The target is a polymer-forming cytoskeletal protein. Its binding site is a largely hydrophobic surface where a helix meets neighboring strands and loops.

Target sequence: MSAAQQHESQGVAYLRRPEQPQEEVPQTARPRGRSPISHLRAMFDRIIDTFATDADGVFYVDHDKHNIRSTFSGDFELEGTIKTRAGALFKGKLNSAGSVIKSEGTVVIDVDAEIAIDIECEMLIVLGKHTGKAKVRGTLVNVGVIKGEYEYGALESLGTIEGTIVQIGE

Starting design, an 84-residue minibinder: MTTMELFMRDYLKNLAQVYKEEGDYKNMKLIEDLIESKDDLEEKFAKFYKIIKNDKHADTGIDMLKKMVEAHGMDFEAFEKANN

Predicted structure:
């Protein structure tokens, strides 16, 4: 029942939703059976439901489910704005700080990707590392590392968060 | 690193933080050591099971482990029997 705490290499990344108060405490009462590990389990369940599983038990982002129609594999530089009407998946490394991708769908930062770009999208799924700003109209799912400034409708994160996050639209 | 390996690592990091907040530094350290180990994923499942099964978080932790084991394509009942 403690307030969000301080700073460990992992602890800095794990924030609680602002609408919950303390202890003071909370407690009283918060919680009929709500414990930190129950919240962790519930969040894990929601995150794992974002992915599909192949016959060997390997999780992946289903391109059809997320309408991924564009895949970006490193070895290019971007200046300006990319607009996609469908989902987009980034592999490799892209250092295009100050440039923007605006997607009407889901943007995925794949497992080994390290992508520096500003993002506006409906859903953002980060398995690798993102640096920059993102405005996510719906859900931000983070299993990797995000660093920068993030606005989102909902957040589902087990990964590392460095920087500022803000829930919007509710 | 595969997506399930990321999930396991991230879940364990969050669990270690839960133990830290509870003051359970013994289990925190056991989980931190498991994160850093060179064990493959299935061996990490087995070691996590042994850490959590007699802990106060057993019900929730075993349920979560079952989800990961089954999502990885393994039969949890057989896994549990092999590691009891």
């Amino acid at each position: 029942m403690s307030a969000a705490q301080q700073h460990e290499s992992q602890g800095v990344a794990y924030l609680r939703r602002p609408e919950q108060p303390q202890e003071e405490v909370p407690q009283t009462a918060r919680p009929r059976g709500r414990s930190p590990i129950s919240h962790l389990r519930a969040m894990f369940d929601r995150i794992i439901d974002t992915f599909a599983t192949d016959a060997d038990g390997v999780f992946y982002v289903d391109h059809d489910k997320h309408n991924i129609r564009s895949t970006f594999s490193g070895d290019f530089e971007l200046e300006g704005t990319i607009k996609t009407r469908a989902g987009a998946l980034f592999k490799g490394k892209l250092n295009s700080a100050g440039s923007v991708i605006k997607s009407e769908g889901t943007v995925v930062i794949d497992v080994d990707a390290e992508i520096a770009i500003d993002i506006e999208c409906e859903m953002l799924i980060v398995l690798g590392k993102h640096t920059g700003k993102a405005k996510v109209r719906g859900t931000l799912v983070n299993v990797g590392v995000i660093k920068g400034e993030y606005e989102y409708g909902a957040l589902e994160s087990l990964g590392t968060i460095e920087g500022t996050i803000v829930q919007i639209g509710e | 690193m595969t997506t399930m390996e990321l999930f396991m690592r991230d879940y364990l990091k969050n669990l270690a933080q839960v133990y830290k907040e509870e003051g359970d530094y013994k289990n925190m350290k056991l989980i931190e050591d498991l994160i850093e180990s060179k064990d493959d994923l299935e061996e990490k499942f087995a070691k996590f099971y042994k850490i959590i099964k007699n802990d106060k978080h057993a019900d929730t932790g075993i349920d979560m482990l079952k989800k990961m084991v089954e999502a990885h394509g393994m039969d949890f009942e057989a896994f549990e029997k092999a590691n009891n």

The binder's first and fourth helices face target residues including Ile37, Leu40, Phe44, Phe59, Val143 and Leu158, along with the charged Arg41 and Asp45. All mutations are in the binder. Binding has not been measured; every structure and outcome here is a computational prediction.

Q: Gln17, in the first helix, makes no lasting contact with the target. What does Gln17Asn do?

A: Predicted binding is about the same, so the starting design remains the parent sequence. The binder's placement shifts, but Asn17 is also out of contact, which probably explains why a shorter amide matters little.

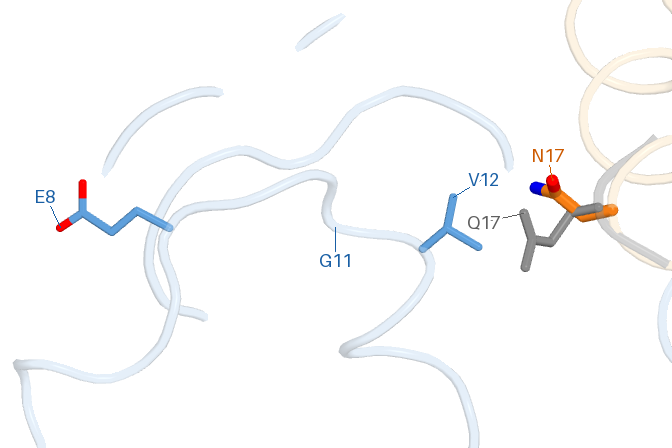
Gln17Asn with target Glu8, Gly11 and Val12, showing the old side chain in gray, the new one in orange and target residues in blue. These views use one predicted model apiece and draw its polar contacts as dashes; the description keeps to bonds found in a majority of the models.

Q: In the first helix, Thr3 rests against target Phe59 and hydrogen-bonds to its backbone, while Arg9 grazes target Val143. In the fourth, Asp63 forms a salt bridge with target Arg41. How do Thr3Ser, Arg9Thr and Asp63Asn fare together?

A: This candidate is predicted to bind far better and becomes the parent sequence. Ser3 keeps threonine's interactions, while Thr9 and Asn63 have no steady partners. Binder Phe7 trades target Phe51 for Leu158, and binder Lys67 gains target Phe44. The salt bridge at position 63 appears dispensable, but this comparison cannot credit any single mutation.

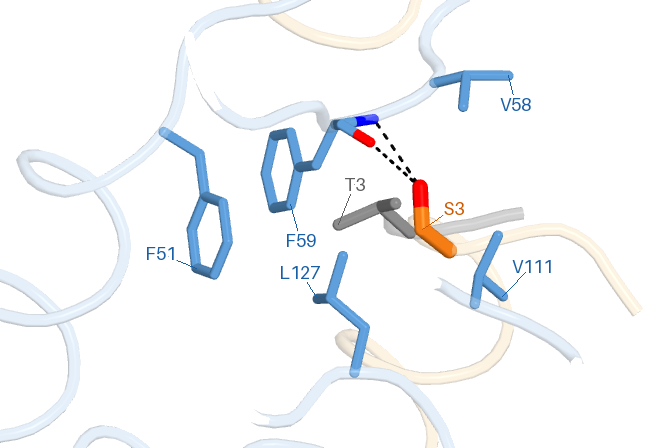
Thr3Ser with target Phe51, Val58, Phe59, Val111 and Leu127.

Q: In the first helix, Leu6 touches target Val143, and Phe7 sits among target Phe44, Ile47, Ile48, Phe59, Val143 and Leu158. His57, in a loop, touches target Ile37. What follows from Leu6Arg, Phe7Tyr and His57Asp?

A: The combination is predicted to diminish binding and is dropped. Arg6 only brushes Val143, Tyr7 hydrogen-bonds to the backbone of Phe44, and Asp57 to target Ser35. The binder moves, and its Asn14 loses target Leu158. The new hydrogen bonds may not repay the cost of bringing polar groups onto a hydrophobic surface.

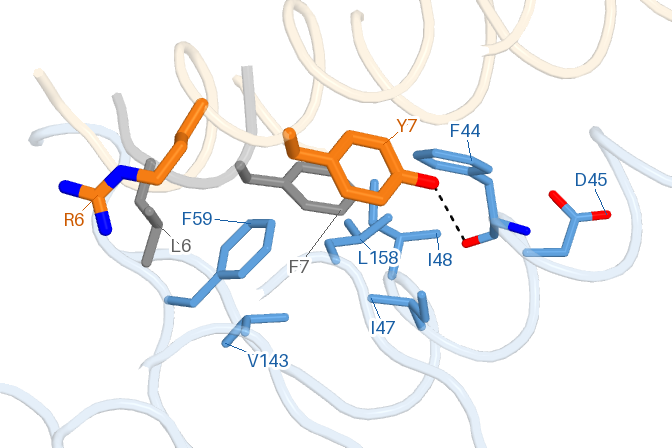
Phe7Tyr and Leu6Arg with target Phe44, Ile48, Phe59 and Val143.

Q: Ser3 lies against target Phe59 and bonds to its backbone. What happens when Ser3Thr restores the original residue?

A: The candidate is predicted to bind far worse, so serine stays. No reliable complex emerges, leaving no contacts to interpret. Serine matters in this background, perhaps because threonine's extra methyl group is hard to accommodate in this arrangement.

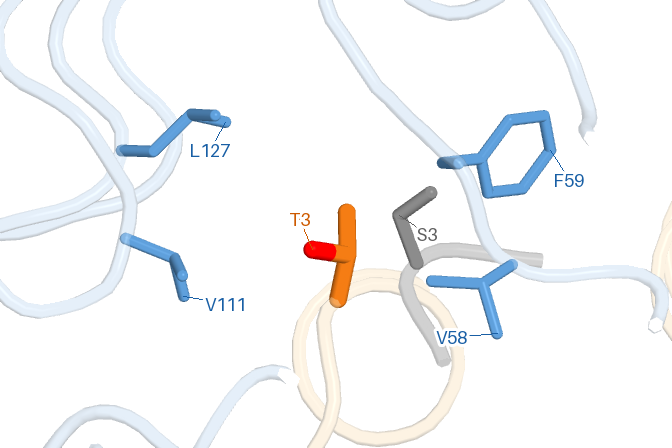
Ser3Thr with target Val58, Phe59, Val111 and Leu127.

Q: Gly61, in the fourth helix, has no steady partner on the target. What is the effect of Gly61Leu?

A: It is predicted to boost binding and joins the parent sequence. Leu61 reaches target Ile37, which binder Thr60 releases. As the binder resettles, Ser3 gains a backbone hydrogen bond with target Gly57, Phe7 regains target Phe51, and Val18 meets target Leu40. Leucine plausibly helps by adding hydrophobic surface and by favoring a helix more than glycine does.

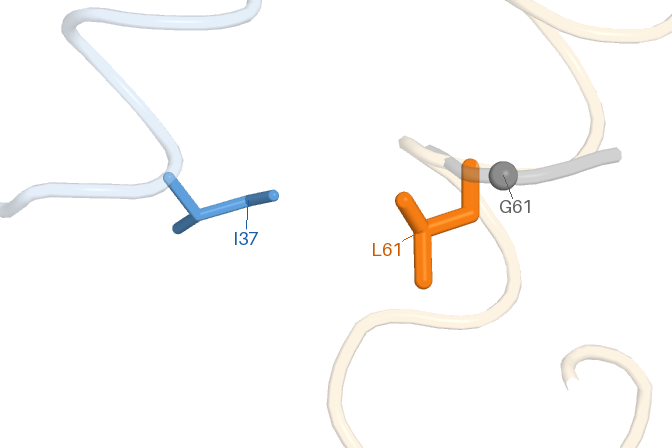
Gly61Leu with target Ile37.

Q: Phe7 occupies the hydrophobic pocket around target Phe44, Phe51 and Phe59. How does Phe7Asn fare?

A: Predicted binding is far worse, and the mutation is discarded. The binder can no longer be placed with confidence. A small polar amide probably cannot replace the ring's extensive nonpolar contact.

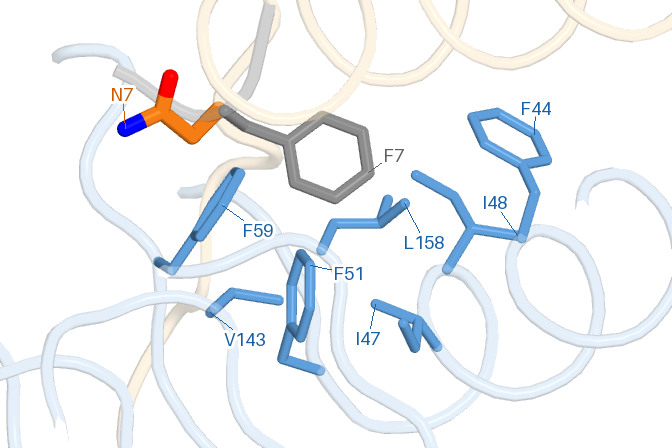
Phe7Asn, laid onto the earlier design's pose, with target Phe44, Ile47, Ile48, Phe51 and Phe59.

Q: With Phe7 in that same pocket, what does Phe7Trp do?

A: This mutation is also predicted to diminish binding greatly, and phenylalanine stays. Trp7 reaches the same target residues except Phe51, with the binder displaced. The contacts alone do not explain so large a loss; the bigger ring may fit the pocket's shape poorly.

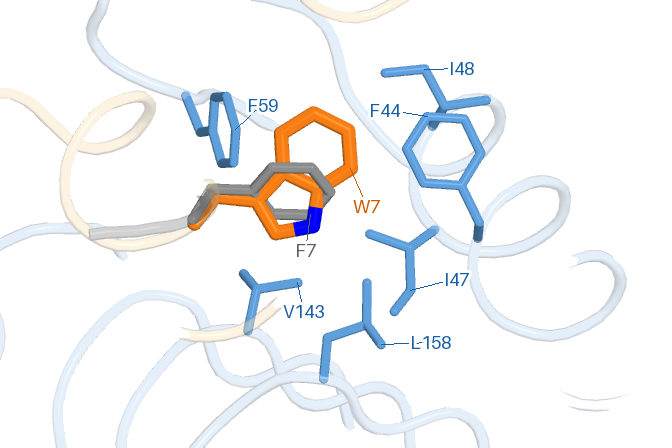
Phe7Trp, with the old binder laid onto the new pose, beside target Phe44, Ile48, Phe59 and Leu158.

Q: Thr2, in the loop before the first helix, touches target Gly57. How does Thr2Ser compare?

A: The candidate is predicted to bind about equally well and is not adopted. The binder shifts, Ser2 makes no lasting contact, and Ser3 loses its backbone bond to target Gly57. Those interactions seem to contribute little.

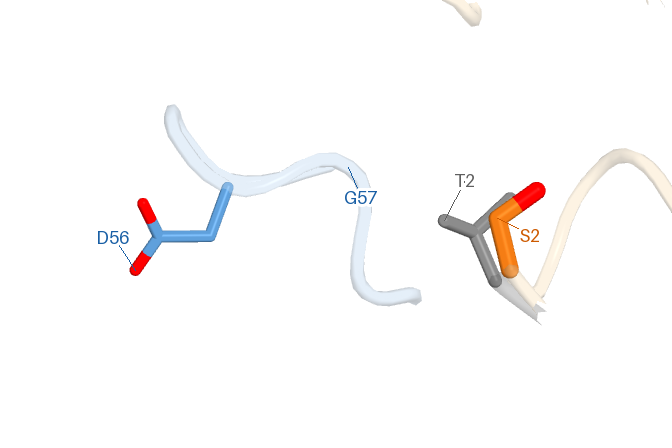
Thr2Ser with target Asp56 and Gly57.

Q: Asp10 and Asn14, in the first helix, both touch target Leu158, and His57 touches target Ile37. What comes of Asp10Lys, Asn14Lys and His57Asp?

A: Together they are predicted to diminish binding sharply, and none is kept. Both lysines still reach Leu158, Lys10 bonds to the backbone of target Val143, and Asp57 retains Ile37. However, the binder moves, separating Val18 from target Leu40 and Lys67 from target Phe44. Neighboring positive charges may suit this nonpolar patch poorly, though no mutation is tested alone.

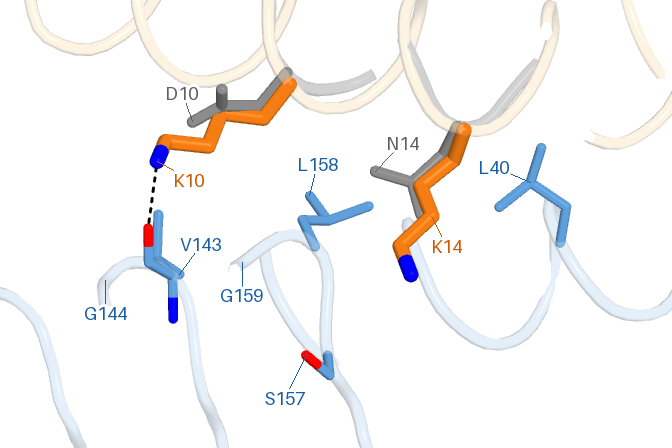
Asp10Lys and Asn14Lys, with the old binder laid onto the new pose, beside target Leu40, Val143 and Leu158.

Q: Lys67, in the fourth helix, lies along target Phe44 and forms a salt bridge with target Asp45, close to the like charge of target Arg41. What does Lys67Asn do?

A: The candidate is predicted to bind much worse, so lysine stays. No dependable binding arrangement is found. Asparagine removes any repulsion from Arg41, but probably lacks the length and charge to engage Phe44 and Asp45.

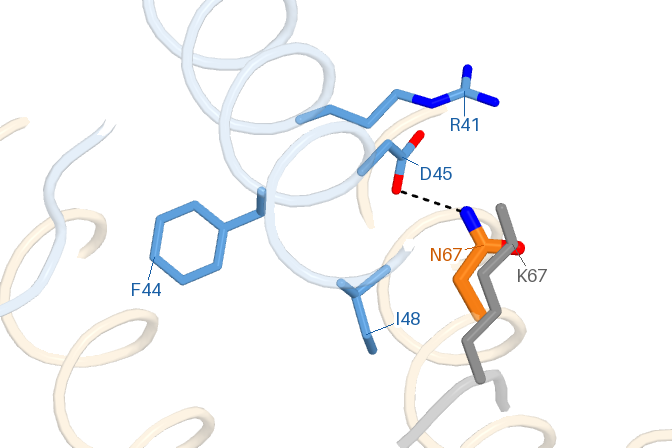
Lys67Asn with target Arg41, Phe44, Asp45 and Ile48.

Q: Along the first helix, Ser3 contacts target Gly57, Val58 and Phe59, Leu15 touches target Leu40, and Val18 meets target Pro36, Ile37 and Leu40. How do Ser3Tyr, Leu15Arg and Val18Ala fare?

A: They are predicted to diminish binding greatly and are set aside. The binder's position becomes uncertain. Crowding at position 3, a charge beside Leu40 and reduced packing at position 18 are all possible causes.

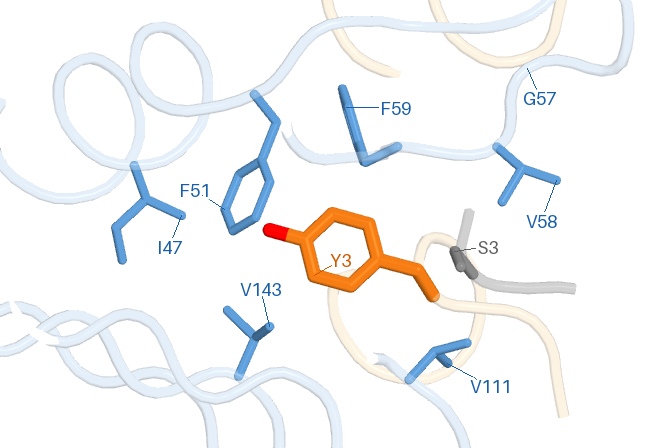
Ser3Tyr with target Phe51, Gly57, Val58 and Phe59.

Q: Leu15 rests on target Leu40. What is the effect of Leu15Met?

A: Predicted binding hardly changes, and leucine remains. Met15 reaches target Ile37 as well as Leu40, while binder Tyr11 loses Leu40. One hydrophobic side chain appears to stand in for the other.

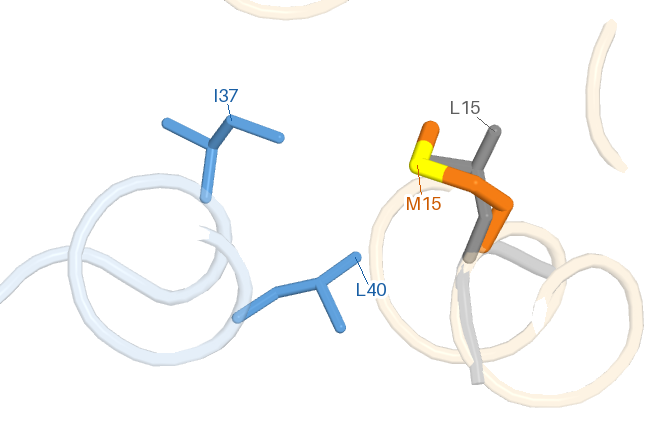
Leu15Met with target Ile37 and Leu40.

Q: In the parent sequence, which now carries Leu61, Ser3 hydrogen-bonds to the backbones of target Gly57 and Phe59 and touches target Val58. What does Ser3Thr do here?

A: This time the candidate is predicted to bind better, and it becomes the parent sequence. In a shifted arrangement, Thr3 gives up those hydrogen bonds and nestles among target Phe51, Phe59 and Leu127. Binder Leu6 gains target Leu127 and Val143, and binder Asp10 also gains Val143, although Phe7 loses Phe51. Only Leu61 distinguishes this candidate from the earlier Ser3Thr candidate, so it may permit a placement in which the methyl group finds hydrophobic partners.

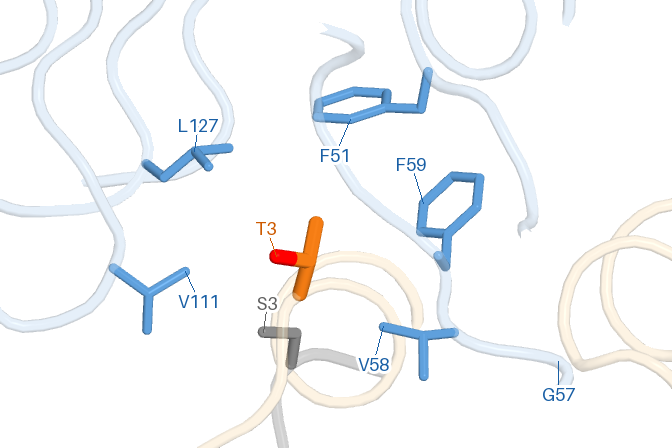
Ser3Thr with target Phe51, Gly57, Phe59 and Leu127.

Q: Glu21, in the first helix, just skims target Pro36. What follows from Glu21Lys?

A: Binding is predicted to stay about level, and the mutation is not retained. Lys21 leans more fully on Pro36, but this position seems too peripheral for its charge to matter much.

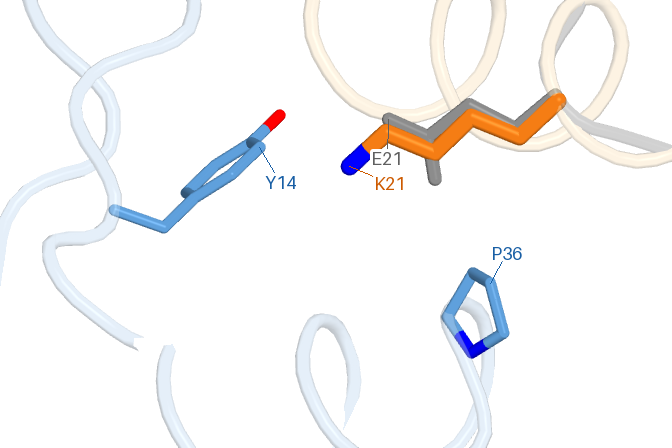
Glu21Lys with target Tyr14 and Pro36.

Q: Leu6 touches target Leu127 and Val143, Phe7 fills its pocket, and Lys67 engages target Phe44 and Asp45. How do Leu6Ser, Phe7Tyr and Lys67Arg fare?

A: This candidate is predicted to bind worse and is dropped. Ser6 falls out of contact, and Tyr7 bonds to the backbone of Phe44 but loses target Val143 and Leu158. Arg67 forms salt bridges with target Asp45 and Asp49, while the repositioned Thr3 leaves its hydrophobic partners. Lost nonpolar packing probably outweighs the polar gains, though the blame cannot be divided.

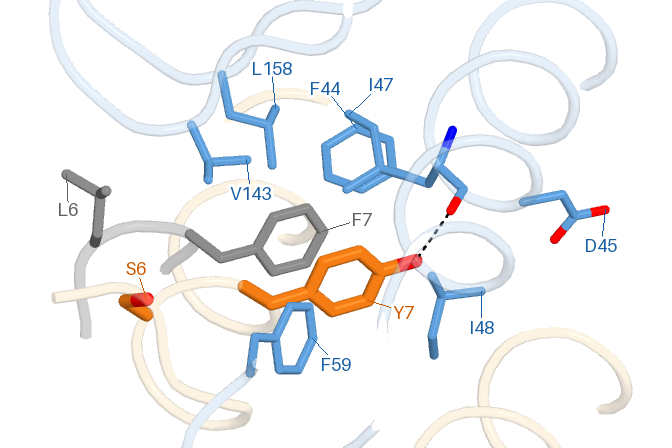
Phe7Tyr and Leu6Ser with target Phe44, Phe59, Val143 and Leu158.

Q: Val18 touches target Pro36, Ile37 and Leu40. In the fourth helix, Met64 lies against target Arg41 and Phe44, and Lys67 pairs with target Asp45. What do Val18Leu, Met64Leu and Lys67Pro do?

A: They are predicted to diminish binding severely, so the parent sequence stands. Leu18 loses Pro36, Leu64 keeps methionine's partners, and Pro67 has no steady contact. Proline is a plausible culprit because it removes the salt bridge and tends to disrupt helices, but its effect is not isolated.

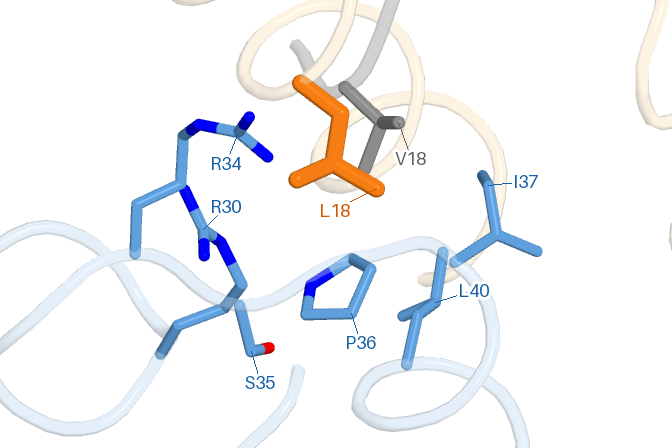
Val18Leu with target Pro36, Ile37 and Leu40.

Q: Phe7 contacts target Phe44, Ile47, Ile48, Phe59, Val143 and Leu158. What happens with Phe7Asp?

A: The candidate is predicted to bind worse and is not kept. Asp7 makes no lasting contact, and the binder moves so that its Met1 and Thr2 meet target Tyr60 and Val61, respectively. The pocket probably disfavors a buried charge.

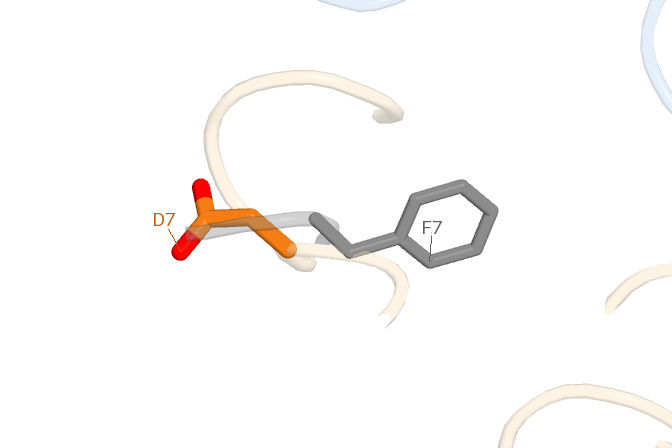
Phe7Asp, with the old binder laid onto the new pose and no target residue near enough to draw.

Q: Asn14 touches target Leu158 and hydrogen-bonds to its backbone. How does Asn14Gln compare?

A: Predicted binding is essentially unchanged, and asparagine stays. Gln14 preserves both interactions, suggesting that either amide can serve.

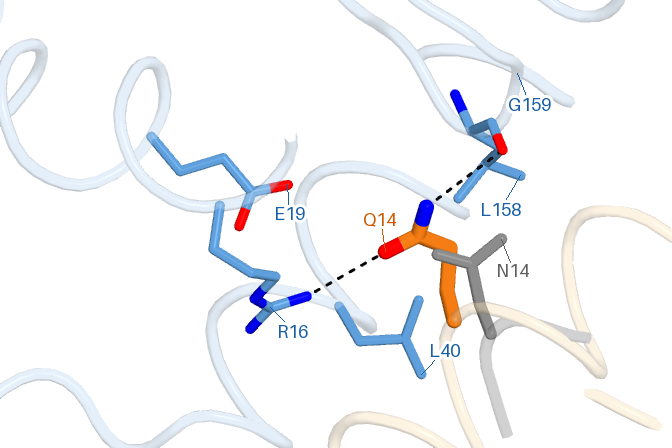
Asn14Gln with target Leu40, Leu158 and Gly159.

The best design overall carries Arg9Thr, Gly61Leu and Asp63Asn, with position 3 back at threonine. It is predicted to bind far better than the starting design, through a confidently modelled interface.

Final sequence: MTTMELFMTDYLKNLAQVYKEEGDYKNMKLIEDLIESKDDLEEKFAKFYKIIKNDKHADTLINMLKKMVEAHGMDFEAFEKANN

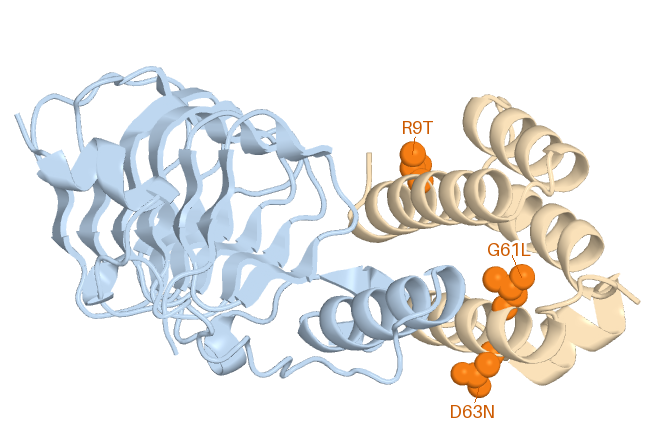
The final complex, with the target in pale blue, the binder in pale orange and side chains that differ from the start as orange spheres.

The predictions favor a binder anchored by phenylalanine at position 7, in the pocket around target Phe44 and Phe59, and by lysine at 67, whose long chain covers Phe44 while its charge pairs with target Asp45. Position 3 suits a small hydroxyl-bearing residue: serine alongside Gly61, threonine alongside Leu61. Leucine is preferred to glycine at 61, although it has no steady target contact in the final model and may act through helix stability or placement.

Around these positions, binder Met4, Leu6, Tyr11, Leu15, Val18, Met64 and Met68 supply hydrophobic packing, with methionine also tolerated at 15. An amide at 14 bonds to the backbone of target Leu158, and binder Asn63 ends up hydrogen-bonded to target Arg41. Positions 2, 17 and 21 tolerate the mutations tried. The predictions argue against small polar, charged or oversized residues at 7 and a short neutral residue at 67. Less certainly, because the evidence comes from combined mutations, they also discourage proline in the fourth helix and new positive charges facing the hydrophobic surface.